# Shaping a minibinder against acetolactate synthase

An exposed strand edge poses a particular chemical problem: its backbone needs precisely aligned hydrogen-bond partners, while the greasy and charged side chains around it each need suitable neighbours. This site on acetolactate synthase from Pasteurellaceae combined such an edge with a helix bearing leucines and an arginine.

The target sequence, possibly a single domain of the enzyme: MKNYQISISAQWRPETLERILRVVRHRGFVAVDLQSRLENQQVKMELTVQSERALSLLTNQLTKLYGVTDVSVISDEN

The starting 89-residue minibinder: MSFKEIYEKILNAARKFFNEILKAKKEKSAKQLFKVFALQVSEEQVEFVEEKSKELEKKFGGIEIEAEPYELDGELRVDIILVGKVKDN

Computed backbone of the complex, before any changes:
């Protein structure tokens, strides 16, 4: 079981948080922690997820969501 | 996890989030803040989480607390979603 930290930047819509959480659940990840700030119609999220599945299953789907402008993995890249 | 432990987790998260809202108001740089975390619960605990989330929402003015139950891999979970407005104060 692995924890991943992801940064997401998106244009804010009322449904953005719900759609992100739905993708997380559908891909078999648990949202262990999410913190976000909404500024000037832009939202930046710091999301920690947990799963045994490959992270690309989640990140590939997140980049396809309407309004999502960036998805970055925050890790200790050795 | 006991009912008491579940309540305390939600309460502590709400208190901590409320302080983050106060800090963000001083910075004047954000419009809203969000916090999410998941609890693994039993079937009988789902209603308790929903009730206590509404109770705590009333206790901490300016914070919305939502509980979203779902099942993952046969385990019942609830996402606790905290939303705080910064700009309107």

All structures and binding outcomes here were computed, not measured. Each step altered the current lead, meaning the best design so far, and was compared with it. Changes always refer to binder residues.

## 1. D79->Q

With D79->Q in the third strand, the binder was predicted to bind worse. The aspartate had formed a salt bridge with target R25, and the variant could not be placed reliably. A neutral amide was probably a poor substitute for that charge. The starting design remained the current lead.

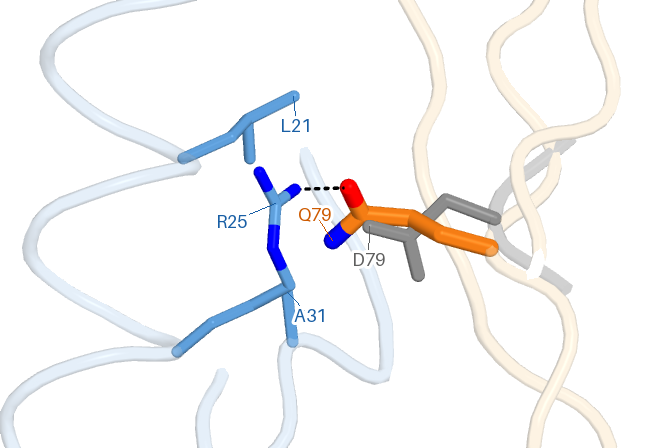
D79->Q near target L21, R25 and A31, with the old side chain gray, the new one orange and target residues blue. Each close-up shows one of several predicted models, with close polar atoms joined by dashes; the text follows the consensus of the predictions, so the two can differ.

## 2. V36->A

The computed outlook for V36->A, in the first strand, was positive. Alanine gave up valine's packing against target L21 and L34 but kept the backbone hydrogen bond to L34. A smaller side chain may have let the strands settle together more easily. This variant became the current lead.

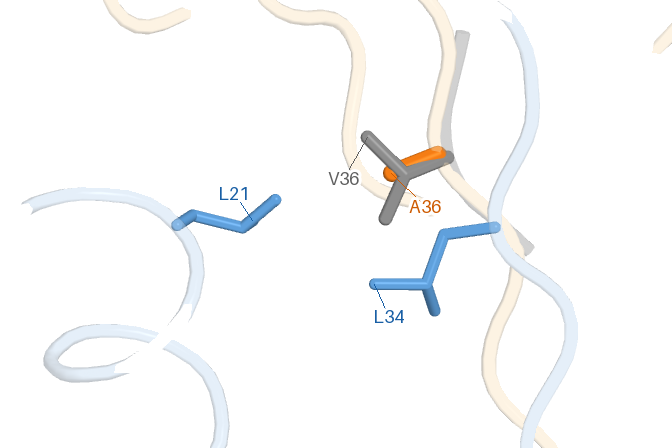
V36->A beside target L21 and L34.

## 3. Y70->M

With Y70->M introduced in the second strand, predicted affinity fell sharply. Tyrosine had rested against target R25, and no dependable complex emerged without it. An aromatic ring offers arginine a flat face, which flexible methionine presumably could not replace.

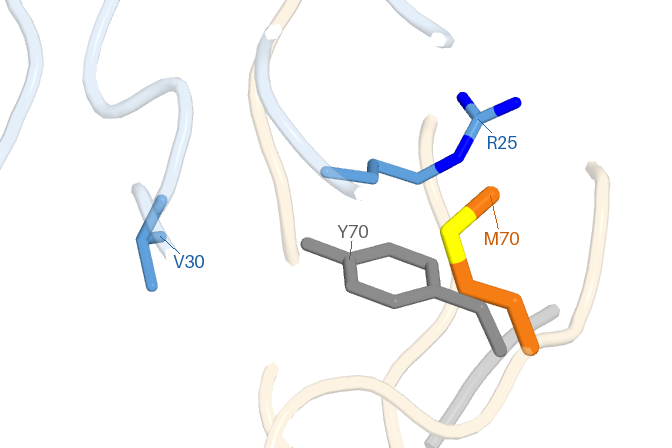
Y70->M, overlaid on the earlier design's pose, with target R25 and V30.

## 4. A38->I

For A38->I, in the first strand, modelled binding was much lower. Alanine had paired its backbone with target A31, whereas the variant's position was uncertain. A bulky, branched side chain may have crowded that pairing.

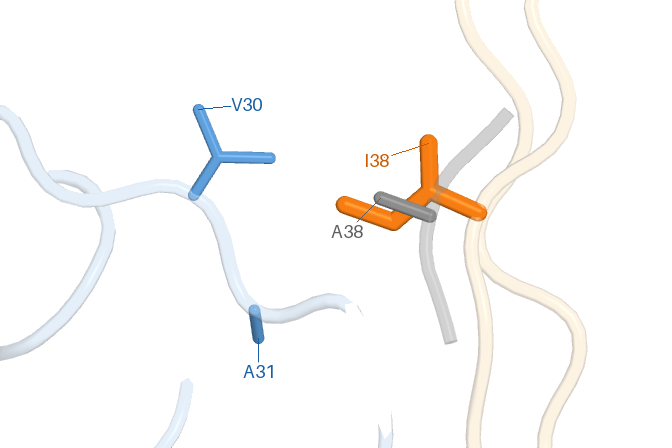
A38->I near target V30 and A31.

## 5. A36->Y/F37->V/R77->L

With A36->Y/F37->V/R77->L applied, binding was expected to be greatly reduced. In the first strand, A36 had hydrogen-bonded to target L34 and F37 had grazed target A31 and V32; in the third, R77 had lain against target V30. No convincing arrangement replaced these contacts. Crowding by tyrosine would fit step 2, but its share could not be separated.

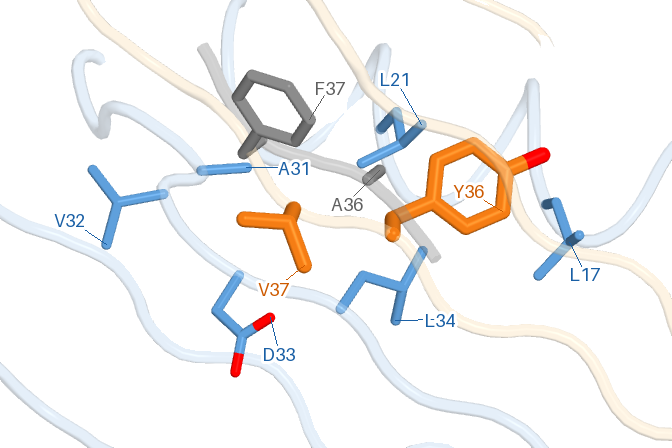
A36->Y/F37->V among target L17, L21, A31, V32, D33 and L34.

## 6. Q32->F

Once Q32->F was made in the first strand, the design was predicted to bind less well. Glutamine had both packed against target L38 and paired with its backbone. The variant had no well-defined placement, suggesting that a rigid ring fitted poorly despite the greasy neighbour.

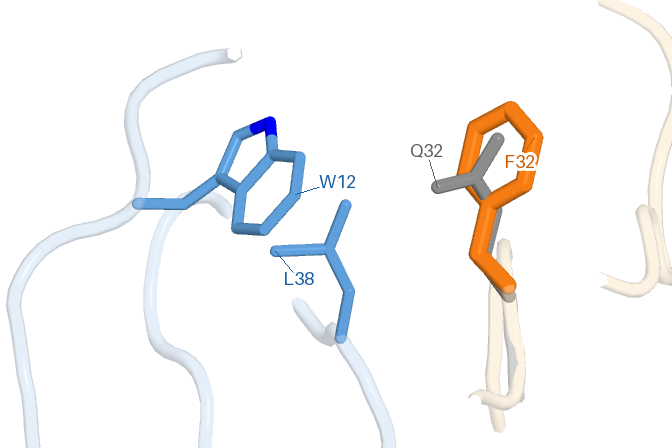
Q32->F beside target W12 and L38.

## 7. L33->Y

The modelled outlook for L33->Y, also in the first strand, was negative. Leucine and tyrosine both leaned on target R37, so the contacts did not explain the decline. Leucine stayed.

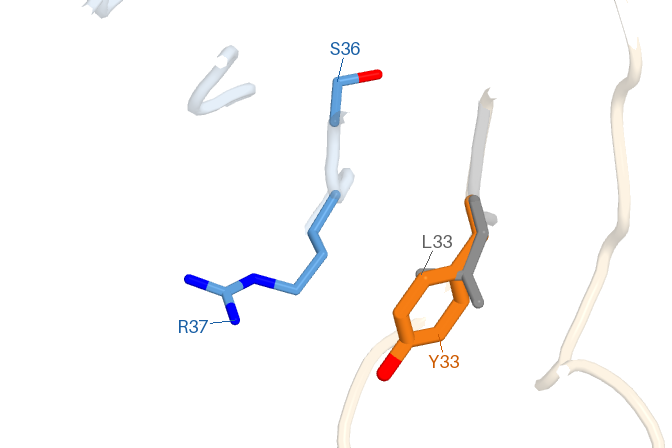
L33->Y near target S36 and R37.

## 8. K26->E/Q32->E/A38->S

With K26->E/Q32->E/A38->S introduced, computed affinity dropped steeply. K26, in the first helix, had made no lasting contact, while Q32 and A38 had paired with the backbones of target L38 and A31. The variant could not be positioned with confidence. Disturbed strand pairing was plausible, though no single change could be blamed.

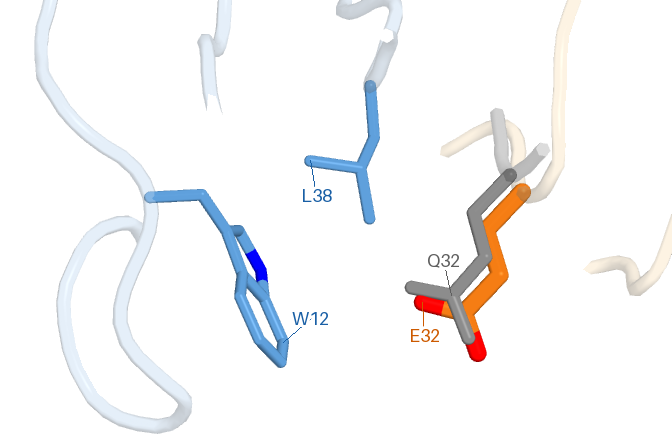
Q32->E with target W12 and L38.

## 9. A30->K

For A30->K, in the loop before the first strand, predicted binding was far lower. Alanine had only brushed target R37, L38 and E39, and the lysine variant found no clear fit. A long, positive side chain may have been unwelcome so near the target's arginine.

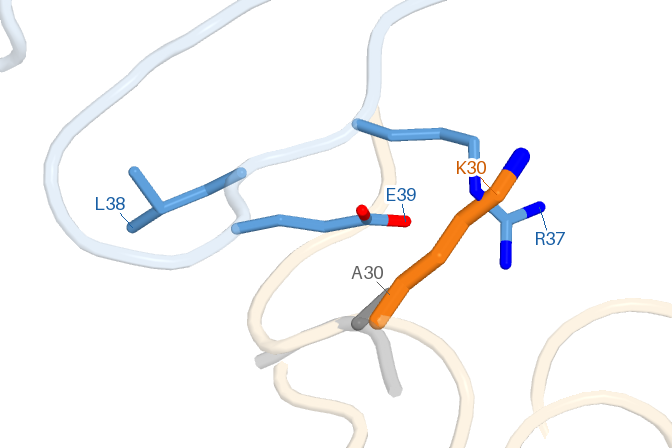
A30->K, superimposed on the earlier design's pose, with target R37, L38 and E39.

## 10. L72->V

With L72->V applied in the second strand, modelled binding was reduced. Leucine had sat against target G28, whereas valine only skimmed G28 and R25. Although binder A36 gained packing with target L21, valine's shorter reach probably mattered more. The step 2 design remained the current lead.

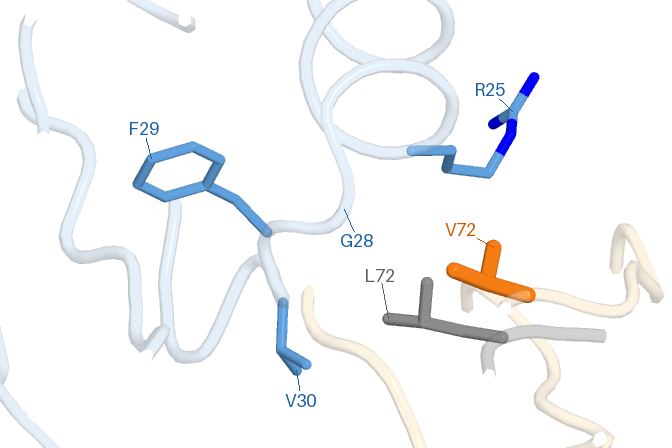
L72->V near target R25, G28, F29 and V30.

## 11. A24->L/F34->L/F37->W

Given A24->L/F34->L/F37->W, the binder was predicted to bind far worse. A24, in the first helix, had no regular partner. In the first strand, F34 had nestled against target W12 and L17 and paired with target S36, while F37 made only glancing contact. The new complex was too uncertain to show which change did the harm.

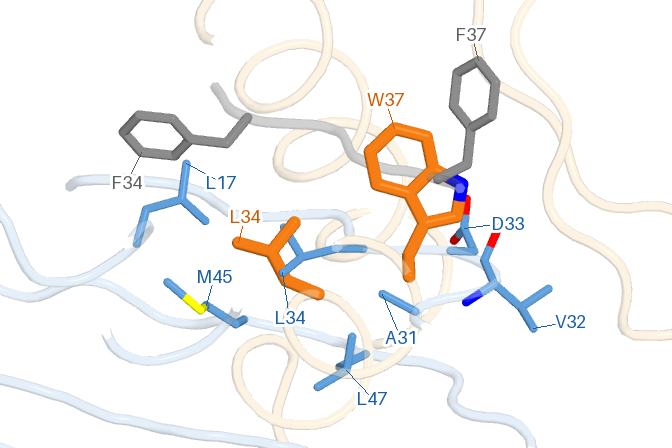
F34->L/F37->W, laid onto the earlier design's pose, with target residues including L17, A31, V32 and L34.

## 12. K31->D

The computed outlook for K31->D, at the start of the first strand, was strongly positive. Aspartate kept lysine's packing and backbone pairing with target L38 and added a hydrogen bond to the backbone of target N40. A short carboxylate readily accepts bonds from backbone amides, which may have secured this end of the strand.

Elsewhere, binder S29 gained a backbone hydrogen bond to target R37, binder F34 reached target L38, and binder K35 lost its salt bridge with target D33. This variant became the current lead.

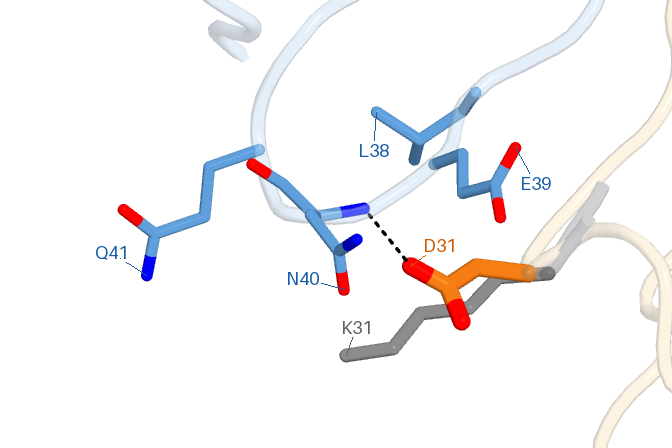
K31->D beside target L38, E39, N40 and Q41.

## 13. F34->V/F37->A/A38->V

With F34->V/F37->A/A38->V introduced along the first strand, predicted affinity fell heavily. V34 kept the backbone bond to target S36 but lost the ring's packing with target W12, L17, L38 and V43. A37 grazed target V32, and V38 packed against it in place of pairing with target A31. Binder S29 also lost its backbone bond to target R37. Trouble at position 38 would echo step 4, but was not isolated here.

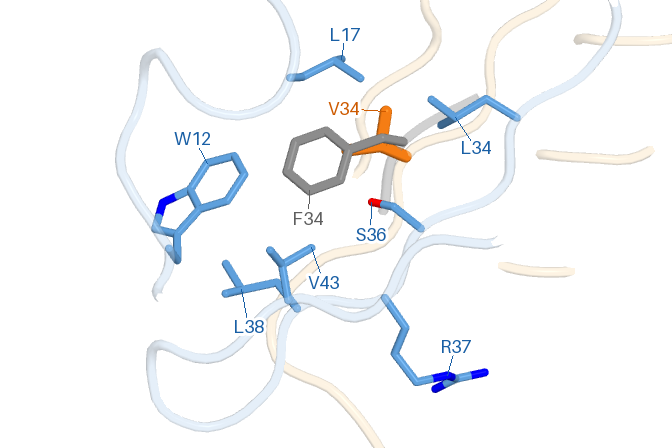
F34->V among target W12, L17, S36, L38 and V43.

## 14. E68->S

For E68->S, in the second strand, computed binding was lower. Glutamate had lightly touched target R25, while serine had no consistent partner. The bridge from binder K35 to target D33 returned, but perhaps could not offset a lost longer-range attraction to the arginine.

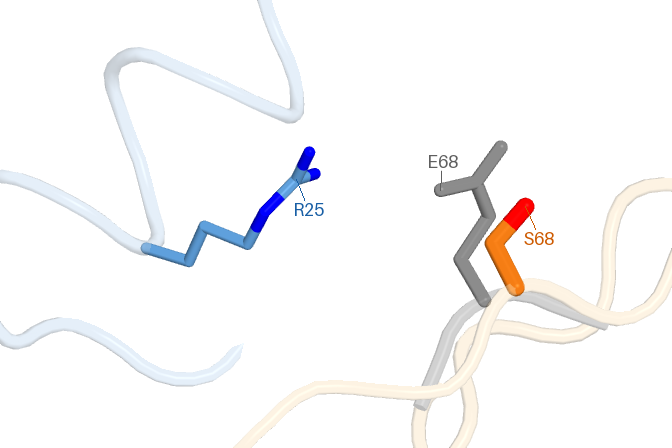
E68->S near target R25.

## 15. S29->D

With S29->D applied in the loop, binding was expected to be roughly maintained. A salt bridge to target R37 replaced serine's hydrogen bonds to the same residue, apparently an even trade. The current lead kept serine.

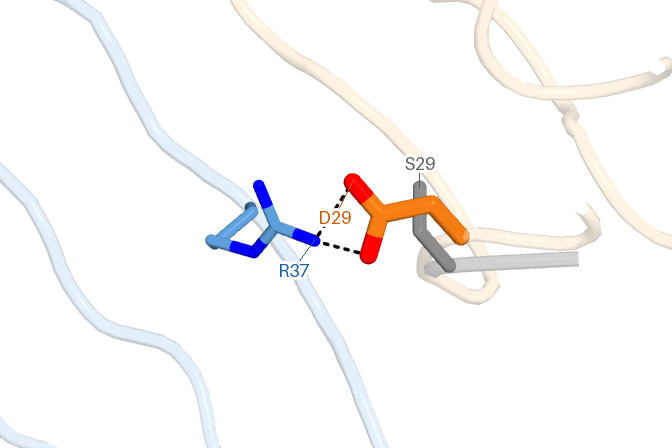
S29->D beside target R37.

## 16. D31->L

After D31->L, the design was predicted to bind worse. Leucine preserved the first strand's contacts with target L38 but could not hydrogen-bond to target N40. Target R37 also lost its backbone bond with binder S29 and its packing with binder A30, although binder K35 regained its salt bridge. This supported the inference that aspartate's polar tip mattered, and D31 stayed.

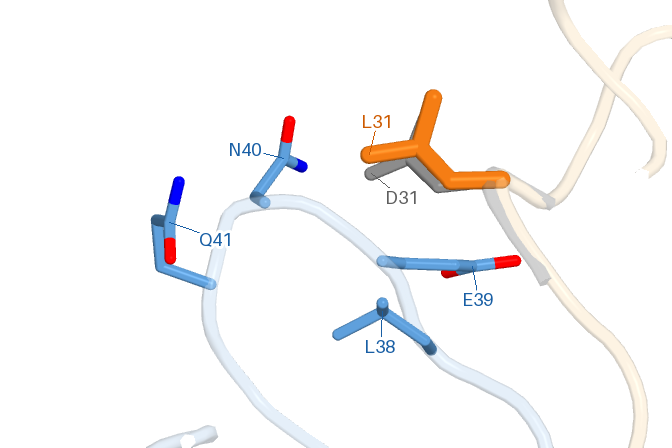
D31->L with target L38, E39, N40 and Q41.

## 17. S29->Y/A30->E/L72->M

The modelled outlook for S29->Y/A30->E/L72->M was strongly negative. In the loop, Y29 gave up the hydrogen bonds to target R37 and merely brushed target E39, while E30 added a salt bridge to that arginine. In the second strand, M72 spread across target G28, F29 and V30. Binder K35 regained its bridge, and binder F34 left target L38. The added contacts did not rescue the variant, and the responsible change remained unclear.

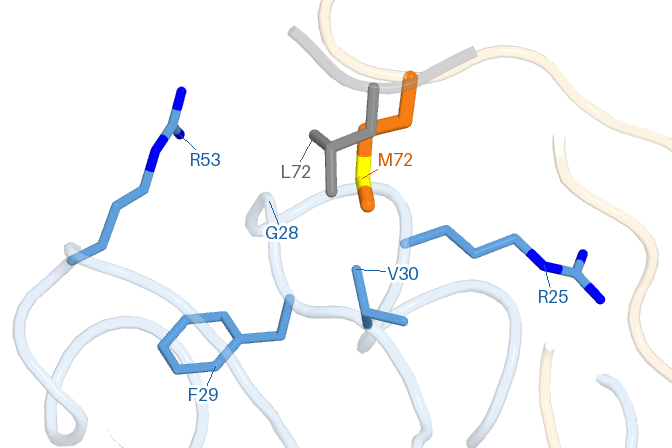
L72->M near target R25, G28, F29, V30 and R53.

## 18. F34->G/Q40->E/G62->L

With F34->G/Q40->E/G62->L introduced, predicted affinity rose. Glycine shed the ring's packing but kept the pairing with target S36 and added further backbone hydrogen bonding to it. Binder K35 again bridged to target D33. Binder positions 40, in the first strand, and 62, in a loop, made no persistent contact before or after. No change could take sole credit, but the ring appeared dispensable in this combination. All three were kept.

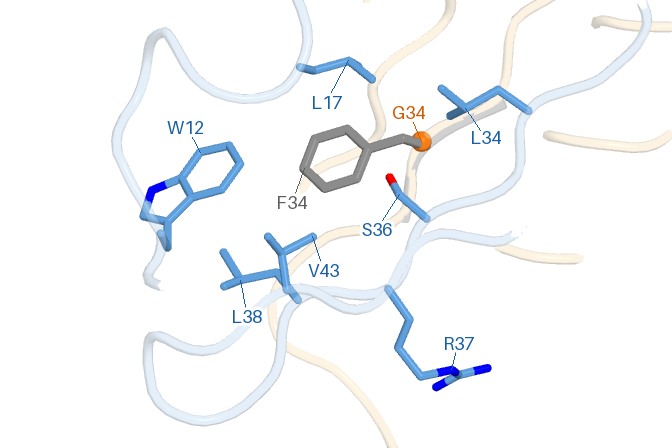
F34->G among target W12, L17, S36, L38 and V43.

## What the predictions favor

The best design overall carried K31->D/F34->G/V36->A/Q40->E/G62->L. It was predicted to bind far better than the start, with a confidently modelled interface.

Its sequence: MSFKEIYEKILNAARKFFNEILKAKKEKSADQLGKAFALEVSEEQVEFVEEKSKELEKKFGLIEIEAEPYELDGELRVDIILVGKVKDN

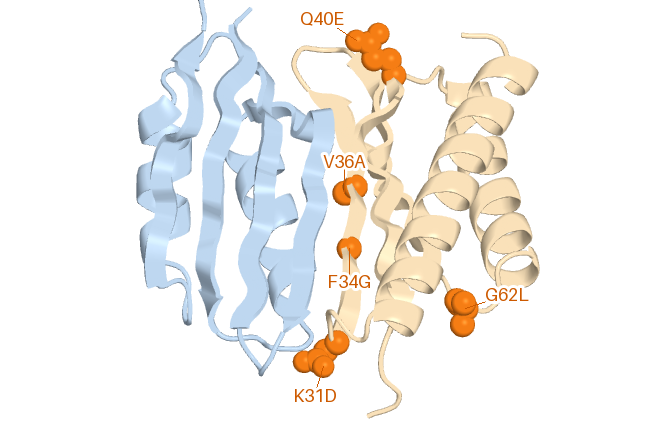
The final complex, with the target pale blue, the binder pale orange and side chains differing from the start as orange spheres.

The predictions favored a binder strand whose positions 31, 32, 34, 36 and 38 paired with the target backbone from L38 to A31. Short side chains suited much of it: aspartate at 31, reaching target N40, and alanine at 36 and 38. Glycine served at 34, though it was tested only alongside other changes. Glutamine at 32 and leucine at 33 outperformed aromatic replacements.

Around that strand, target R25 was best served by the binder's aromatic Y70 and acidic D79 and E68, and target R37 by serine or aspartate at binder position 29. Binder L72, R77 and I81 supplied packing against target G28, V30 and the helical leucines, respectively.

The predictions argued against bulk at binder position 38, lysine at 30, shortening L72 or removing the partners of target R25. Extra contacts alone were a poor guide: the salt bridge from binder K35 appeared in both better and worse variants.